Scientist: The target is a PH domain-containing protein from Gammaproteobacteria, with this sequence: MKLRWSDRSTDDLAEIYWYIARNNPQNAKQWVDKLRKRARDAAHSALIGRIVPELGQADIREVFVEHYRIVYRVEDDGISVLTVFEGHRVLKL

The starting binder is this nanobody: QLQLVESGGGLVQAGGSMRLSCAASRNIVLYHMGWHRQAPGKQRELVAKIAVDILYYADSVKGRFTISRDNTKNTVYLQMNSLKVEDTAVYYCAAKDISSGKWYWGQGTQVTVSS

Here is the predicted structure of the unmutated complex.
Amino acid sequence: MKLRWSDRSTDDLAEIYWYIARNNPQNAKQWVDKLRKRARDAAHSALIGRIVPELGQADIREVFVEHYRIVYRVEDDGISVLTVFEGHRVLKL
Amino acid sequence: QLQLVESGGGLVQAGGSMRLSCAASRNIVLYHMGWHRQAPGKQRELVAKIAVDILYYADSVKGRFTISRDNTKNTVYLQMNSLKVEDTAVYYCAAKDISSGKWYWGQGTQVTVSS
Repeated sequence: MKLRWSDRSTDDLAEIYWYIARNNPQNAKQWVDKLRKRARDAAHSALIGRIVPELGQADIREVFVEHYRIVYRVEDDGISVLTVFEGHRVLKL
Repeated sequence: QLQLVESGGGLVQAGGSMRLSCAASRNIVLYHMGWHRQAPGKQRELVAKIAVDILYYADSVKGRFTISRDNTKNTVYLQMNSLKVEDTAVYYCAAKDISSGKWYWGQGTQVTVSS
């Protein structure tokens, strides 16, 4: 199963890294690795993520690492991560 | 201000390899570093980018191109393998300051792939 990261989602990961590194530099890499691992797990079973409530579209799903949302599109051969962000923020696709 | 200088371009036969370098005038750890290209008559397009160890590749180059960086030399590289005529373009090094969103661009280096 393929896992793809959009241009936007790679920017999101880098911004999360730098945000954490400023407040907790020792854990920044571990946190980004947690997000990557969760996305890999979702690529294995794409329908395990819940339908994104803001959109209600069956092929746009999400999984979580604590308060971070990983929003992805289900594709024939895997998933494409569309964005990663803190859950208190507004979803923008 | 951040200054970027590309090198390593030139003429190469299809199927060949080439490595581009981009030297930055200051530490690049806090930037999204990337390579864009512009073929004749086309708009500039993102080829690859790197922030920390987070990588992105355009579908057209995935599996053939590799971006990397050396923070001790403030340098970003683009290794281009299995080159095709359609890879012919001016390649630009780019940096985006994550905090301000400001872009910095090099002057570009020509890559020409002949059949």

Colleague: All the structures and outcomes we discuss are computed predictions, not experimental measurements.

Scientist: Numbering each chain sequentially, how does the binder's Ala51Tyr mutant fare against the starting design?

Colleague: It is predicted to fare worse. Ala51, in CDR2, only grazes the target's Ala14 and Trp18. With tyrosine there, the binder has no reliable modelled placement, so perhaps the ring is hard to accommodate among these neighbours. The starting design remains the parent, meaning our best so far.

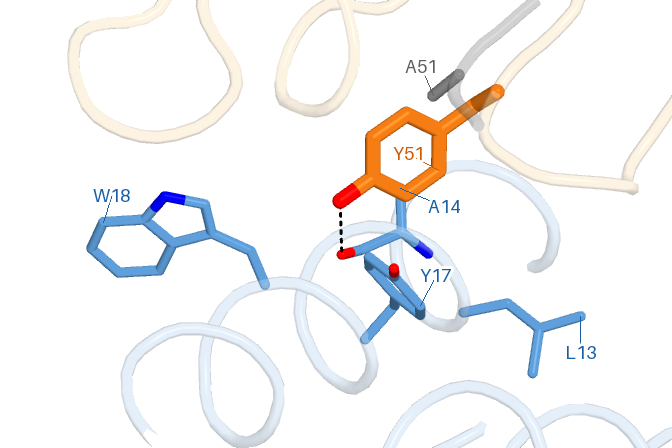
Ala51Tyr, with the old side chain gray, the new one orange, and target residues Leu13, Ala14, Tyr17 and Trp18 blue. Dashes in these pictures mark polar contacts in a single prediction; the description keeps to bonds found in a majority of the models.

Scientist: Does Ala51Val damage the interface?

Colleague: Yes, predicted binding suffers. Valine is much smaller than tyrosine, yet it also leaves the docking uncertain. Simply adding hydrophobic bulk near the target's Ala14 and Trp18 doesn't seem to help this parent.

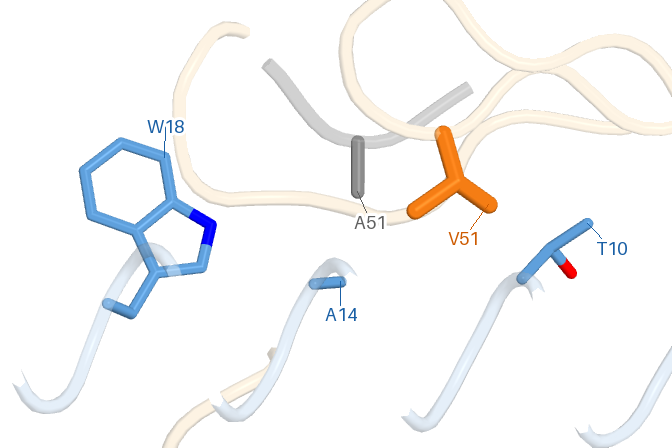
Ala51Val beside the target's Thr10, Ala14 and Trp18.

Scientist: Could Ile54Leu cost the binder some of its grip?

Colleague: Yes, the modelled grip loosens. Ile54 in CDR2 nestles against the target's helical residues Thr10, Leu13, Ala14 and Val32, while the leucine mutant can't be placed with confidence. The side chains are equal in size but branch differently, which suggests that this largely nonpolar patch is sensitive to shape.

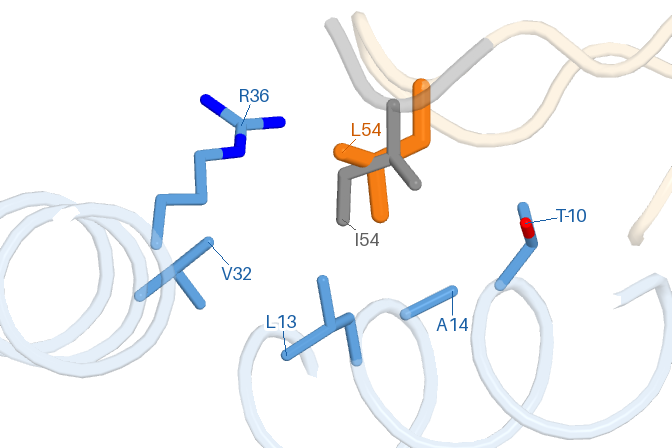
Ile54Leu among the target's Thr10, Leu13, Ala14, Val32 and Arg36.

Scientist: What happens to binding if we go with Tyr56Ser?

Colleague: It is expected to weaken. Tyr56, also in CDR2, lies across the target's Ser6, Asp7 and Thr10, where a loop runs into a helix. Serine gives no dependable pose. It keeps a hydroxyl, but presumably can't cover the surface that the ring does.

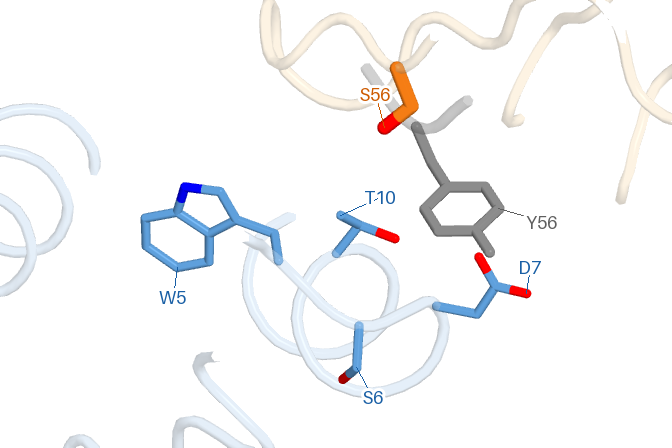
Tyr56Ser near the target's Trp5, Ser6, Asp7 and Thr10.

Scientist: How does Ser99Ala compare with the parent?

Colleague: It fares about equally in the prediction. Neither side chain at this CDR3 position touches the target steadily, so the hydroxyl seems dispensable here. Elsewhere, the binder's His32 picks up a contact with the target's Ala14, without evident benefit. Ser99 stays.

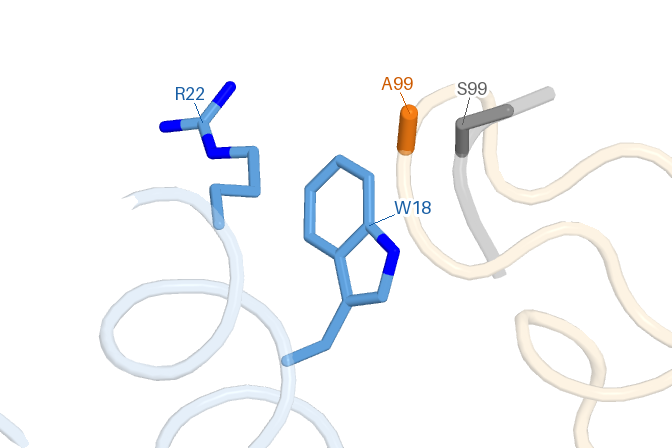
Ser99Ala with the target's Trp18 and Arg22.

Scientist: Can you tell me whether Leu30Glu harms the interface?

Colleague: No, it is predicted to benefit binding greatly, and this mutant becomes the parent. Leucine and glutamate at this CDR1 position both rest against the target's Trp18, so the contacts don't explain the gain. One possibility is that glutamate's carbon stem keeps the packing while its charged tip is more comfortable in water.

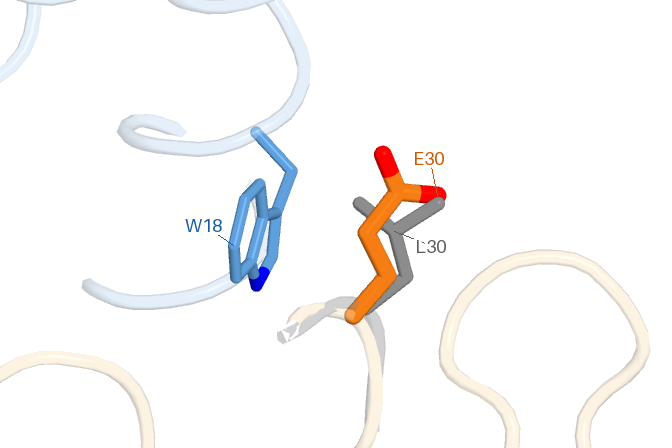
Leu30Glu next to the target's Trp18.

Scientist: Could Val52Phe loosen the binder's hold?

Colleague: No, the computed hold tightens. Val52 in CDR2 touches the target's Tyr17 and Trp18, and phenylalanine reaches Ala14 as well. A broad ring plausibly suits this aromatic stretch of helix. The binder also brings His32 and Lys49 against the target's Thr10, and Ile98 against its Ala14, though binder Asp59 loses a salt bridge to target Arg4. Phe52 joins Glu30 in the parent.

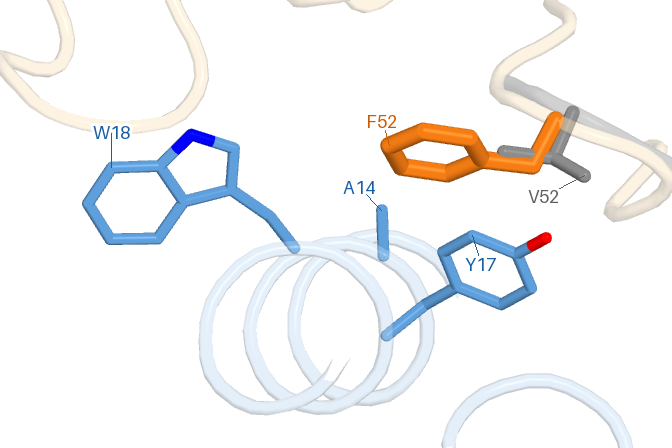
Val52Phe beside the target's Ala14, Tyr17 and Trp18.

Scientist: What does Phe52Leu do to binding?

Colleague: Predicted binding gets much weaker. The ring's packing against the target's Ala14, Tyr17 and Trp18 gives way to an uncertain pose. Leucine is hydrophobic too, so the side chain's shape probably matters as well as its greasiness.

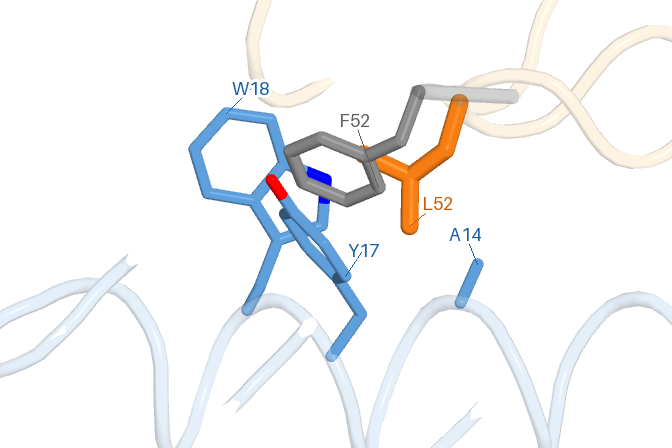
Phe52Leu with the target's Ala14, Tyr17 and Trp18.

Scientist: How does the Phe52Gly mutant fare against the parent?

Colleague: Far worse, by the prediction, and no clear binding arrangement emerges. Glycine has no side chain to lay against the target's Tyr17 and Trp18, and it may also make CDR2 more flexible. Phe52 stays.

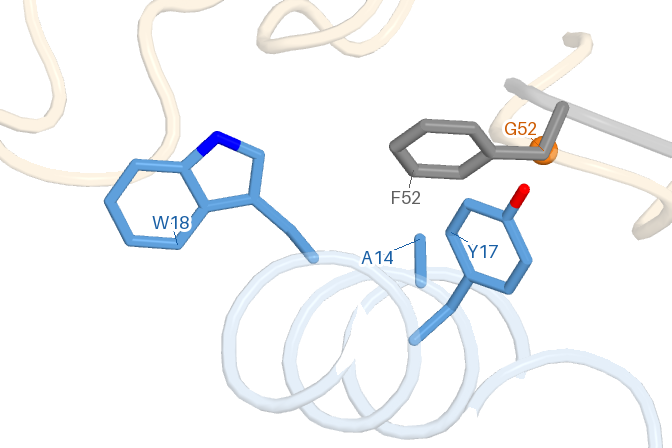
Phe52Gly near the target's Ala14, Tyr17 and Trp18.

Scientist: Would Asp53Leu damage the interface?

Colleague: Yes, binding is expected to suffer badly. Asp53 in CDR2 forms salt bridges with the target's Lys29 and Arg36, plus a backbone hydrogen bond to Arg36, although it sits near the target's like-charged Asp33. The leucine mutant has no trustworthy pose. A purely nonpolar side chain is probably a poor partner for such a charged surface.

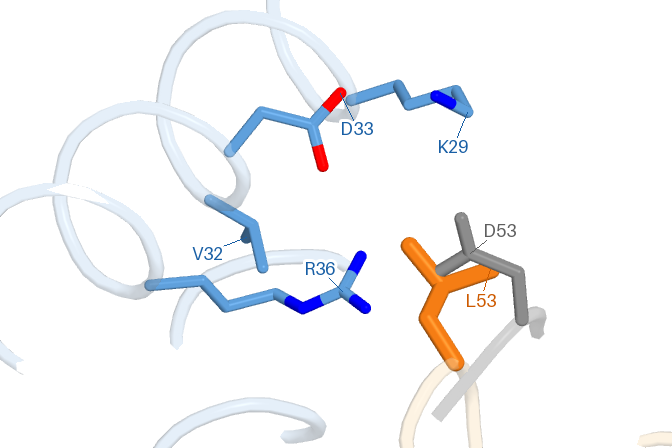
Asp53Leu facing the target's Lys29, Val32, Asp33 and Arg36.

Scientist: Might Ile98Met cost the binder some grip?

Colleague: No, the modelled grip stays much as before. Ile98 in CDR3 leans on the target's Ala14, Glu15 and Trp18. Methionine keeps Ala14 and Trp18 but not Glu15, while the binder's Ile54 gains contact with the target's Tyr17. Either hydrophobic side chain seems to serve, and the parent keeps isoleucine.

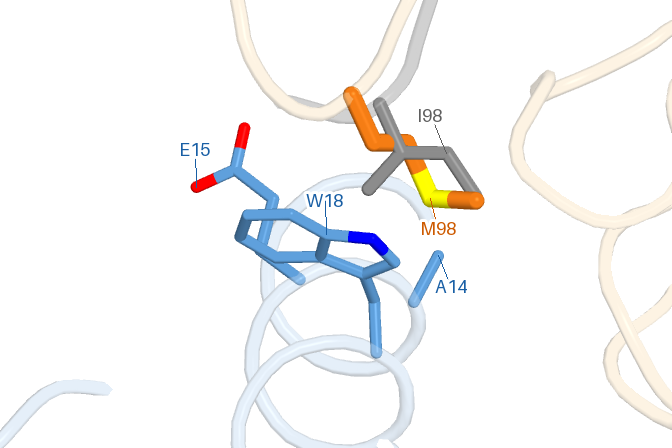
Ile98Met beside the target's Ala14, Glu15 and Trp18.

Scientist: What happens if we go with Ala51Tyr in the current parent?

Colleague: Predicted binding improves, and Tyr51 is carried forward. Alanine only brushes the target's Ala14, whereas tyrosine packs against Ala14, Tyr17 and Trp18, and the binder's Ile54 reaches Tyr17 too. In exchange, binder Glu30 leaves Trp18, and binder His32 loses its packing with target Thr10 and its hydrogen bond to target Asp11.

The same replacement is unfavorable in the starting design. Glu30 and Phe52 may let the loops sit so that the ring fits, but these mutants can't tell us whether one or both are needed.

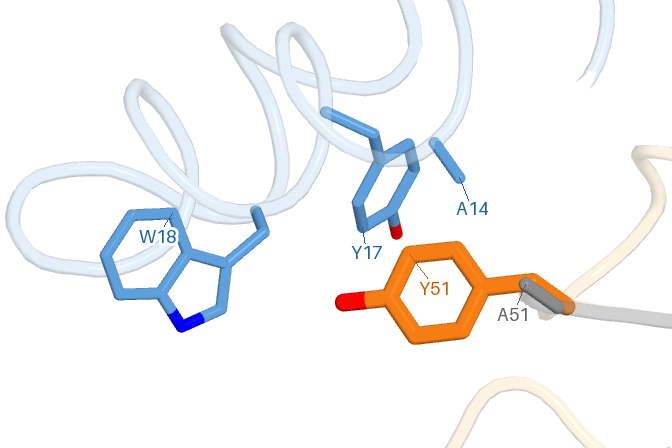
Ala51Tyr with the target's Ala14, Tyr17 and Trp18.

Scientist: Could you describe how Ser99Ile fares against that parent?

Colleague: It is predicted to fare worse. The binder's Ser99 now touches the target's Trp18. Isoleucine does too, but its neighbour Ile98 loses contact with the target's Ala14. The larger, branched side chain may nudge CDR3 out of position.

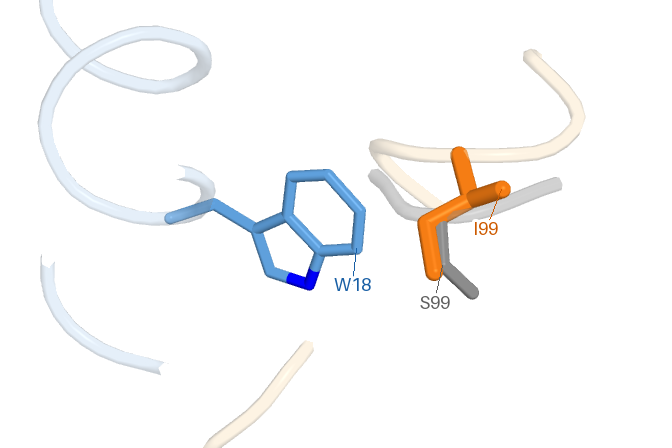
Ser99Ile next to the target's Trp18.

Scientist: Does Tyr56Asp hurt the interface?

Colleague: Yes, computed binding suffers severely, and the binder's placement becomes unreliable. As with serine, the ring that covers the target's Ser6, Asp7 and Thr10 is gone. Aspartate would also put a negative charge near Asp7, which could add repulsion to the lost packing.

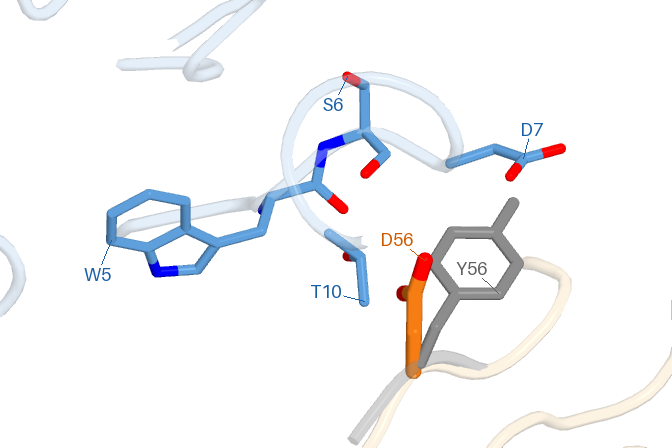
Tyr56Asp laid onto the parent's pose, with the target's Trp5, Ser6, Asp7 and Thr10.

Scientist: Could His32Asp weaken the grip?

Colleague: Yes, the predicted grip loosens sharply. In this parent, His32 in CDR1 only skims the target's Thr10, Asp11 and Ala14, yet the mutant has no convincing pose. Lost packing hardly accounts for that. More likely, a carboxylate is unwelcome so close to the target's Asp11, since charges can repel without touching.

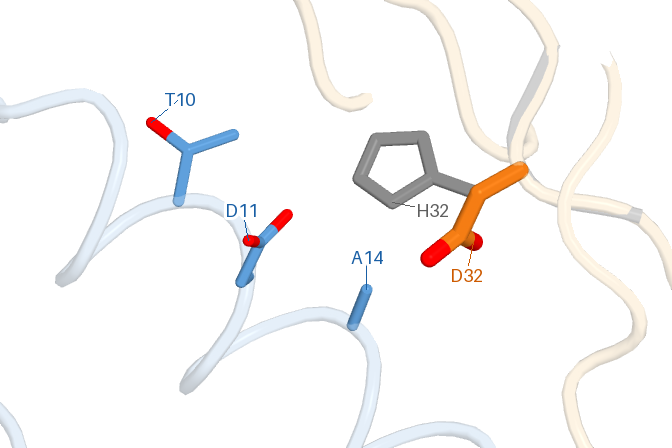
His32Asp laid onto the parent's pose, with the target's Thr10, Asp11 and Ala14.

Scientist: What becomes of binding with Phe52Asp?

Colleague: It is expected to get much weaker. With Tyr51 beside it, the binder's Phe52 rests on just the target's Tyr17. Aspartate trades that for a salt bridge with the target's Lys29. The new charge pair apparently can't repay the lost packing and the cost of drawing a carboxylate partly out of water.

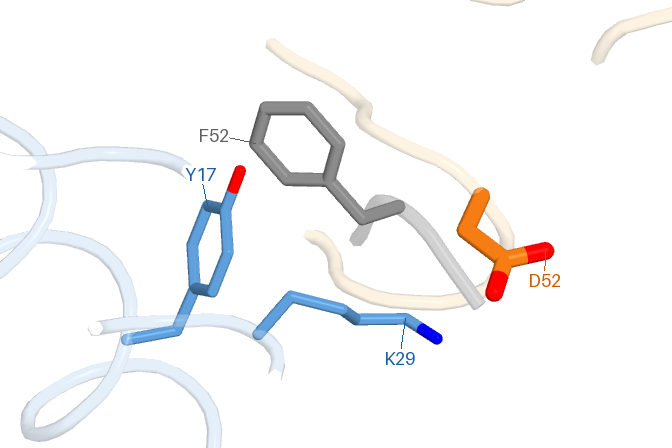
Phe52Asp with the target's Tyr17 and Lys29.

Scientist: How does Leu55Ser compare with the parent?

Colleague: It fares far worse in the prediction. Leu55 in CDR2 makes only glancing contact with the target's Thr10, so the contacts don't explain why serine leaves the docking unresolved. Leucine might support the shape of the loop, holding the binder's Ile54 and Tyr56 in place.

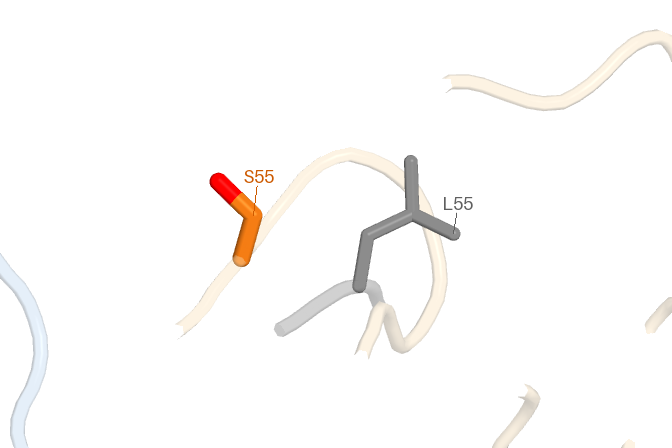
Leu55Ser, with no target residue close enough to be drawn.

Scientist: Can you tell me whether Asp53Thr damages the interface?

Colleague: No, binding is predicted to hold. Threonine gives up the salt bridges to the target's Lys29 and Arg36, but keeps the backbone hydrogen bond and makes another hydrogen bond to Arg36. It also removes the like charge near the target's Asp33, which may offset the loss. Set beside leucine, this suggests that polarity matters more here than charge. The parent keeps Asp53.

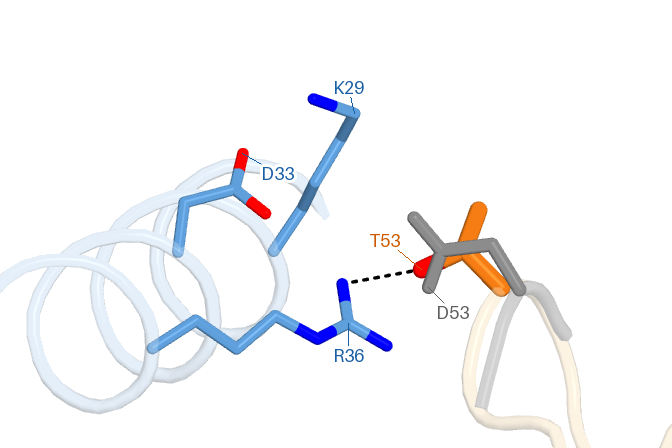
Asp53Thr facing the target's Lys29, Asp33 and Arg36.

Scientist: Could Phe52Ile cost the binder some of its hold?

Colleague: No, the modelled hold is about the same, so Phe52 stays. Isoleucine sits against the target's Tyr17 as phenylalanine does. Binder His32 regains contact with target Thr10, and binder Lys96 forms a salt bridge with target Asp11, while binder Ile54 comes away from Tyr17. A ring at position 52 therefore seems optional in this parent, perhaps because Tyr51 covers much of the same patch.

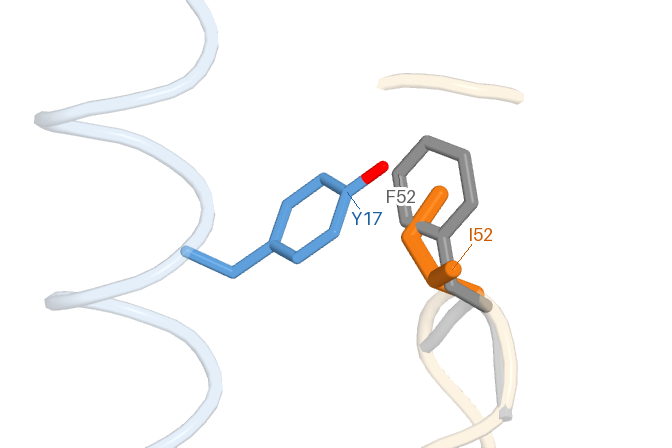
Phe52Ile beside the target's Tyr17.

Scientist: Which design is best overall?

Colleague: The one carrying Leu30Glu, Ala51Tyr and Val52Phe. It is predicted to bind far better than the starting design, with a confidently modelled interface. Its sequence is: QLQLVESGGGLVQAGGSMRLSCAASRNIVEYHMGWHRQAPGKQRELVAKIYFDILYYADSVKGRFTISRDNTKNTVYLQMNSLKVEDTAVYYCAAKDISSGKWYWGQGTQVTVSS

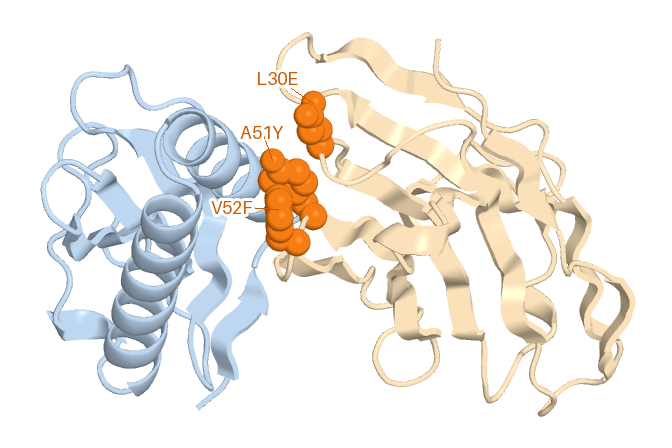
The whole final complex, with the target pale blue, the binder pale orange, and the side chains from Leu30Glu, Ala51Tyr and Val52Phe as orange spheres.

Scientist: So what does this target want from a binder?

Colleague: The predictions favor an interface carried mainly by CDR2, with well-fitted hydrophobic side chains over the target's Ala14, Tyr17 and Trp18. On the binder, that means tyrosine at 51, phenylalanine or isoleucine beside it at 52, and isoleucine or methionine at 98. Tyr51 depends on its surroundings, helping once Glu30 and Phe52 are present. Glutamate is strongly favored over leucine at 30, though it makes no steady contact in the final complex. Ile54 suits the patch around the target's Leu13 and Val32, and the ring of Tyr56 covers the target's Ser6, Asp7 and Thr10.

Around that packing, the predictions favor complementary polar groups. The binder's Lys49 pairs with the target's Asp7 and Asp11, and framework Leu46 rests on Asp7, though no mutant tests either position. Binder position 53 does well with aspartate or threonine, both able to engage the target's Arg36.

They argue against aspartate at binder positions 32, 52 and 56, leucine at 52, 53 and 54, valine at 51 and isoleucine at 99, and against trimming 52 to glycine or 55 and 56 to serine. Each preference belongs to the parent in which it appears, so a replacement can deserve another look once its neighbours change.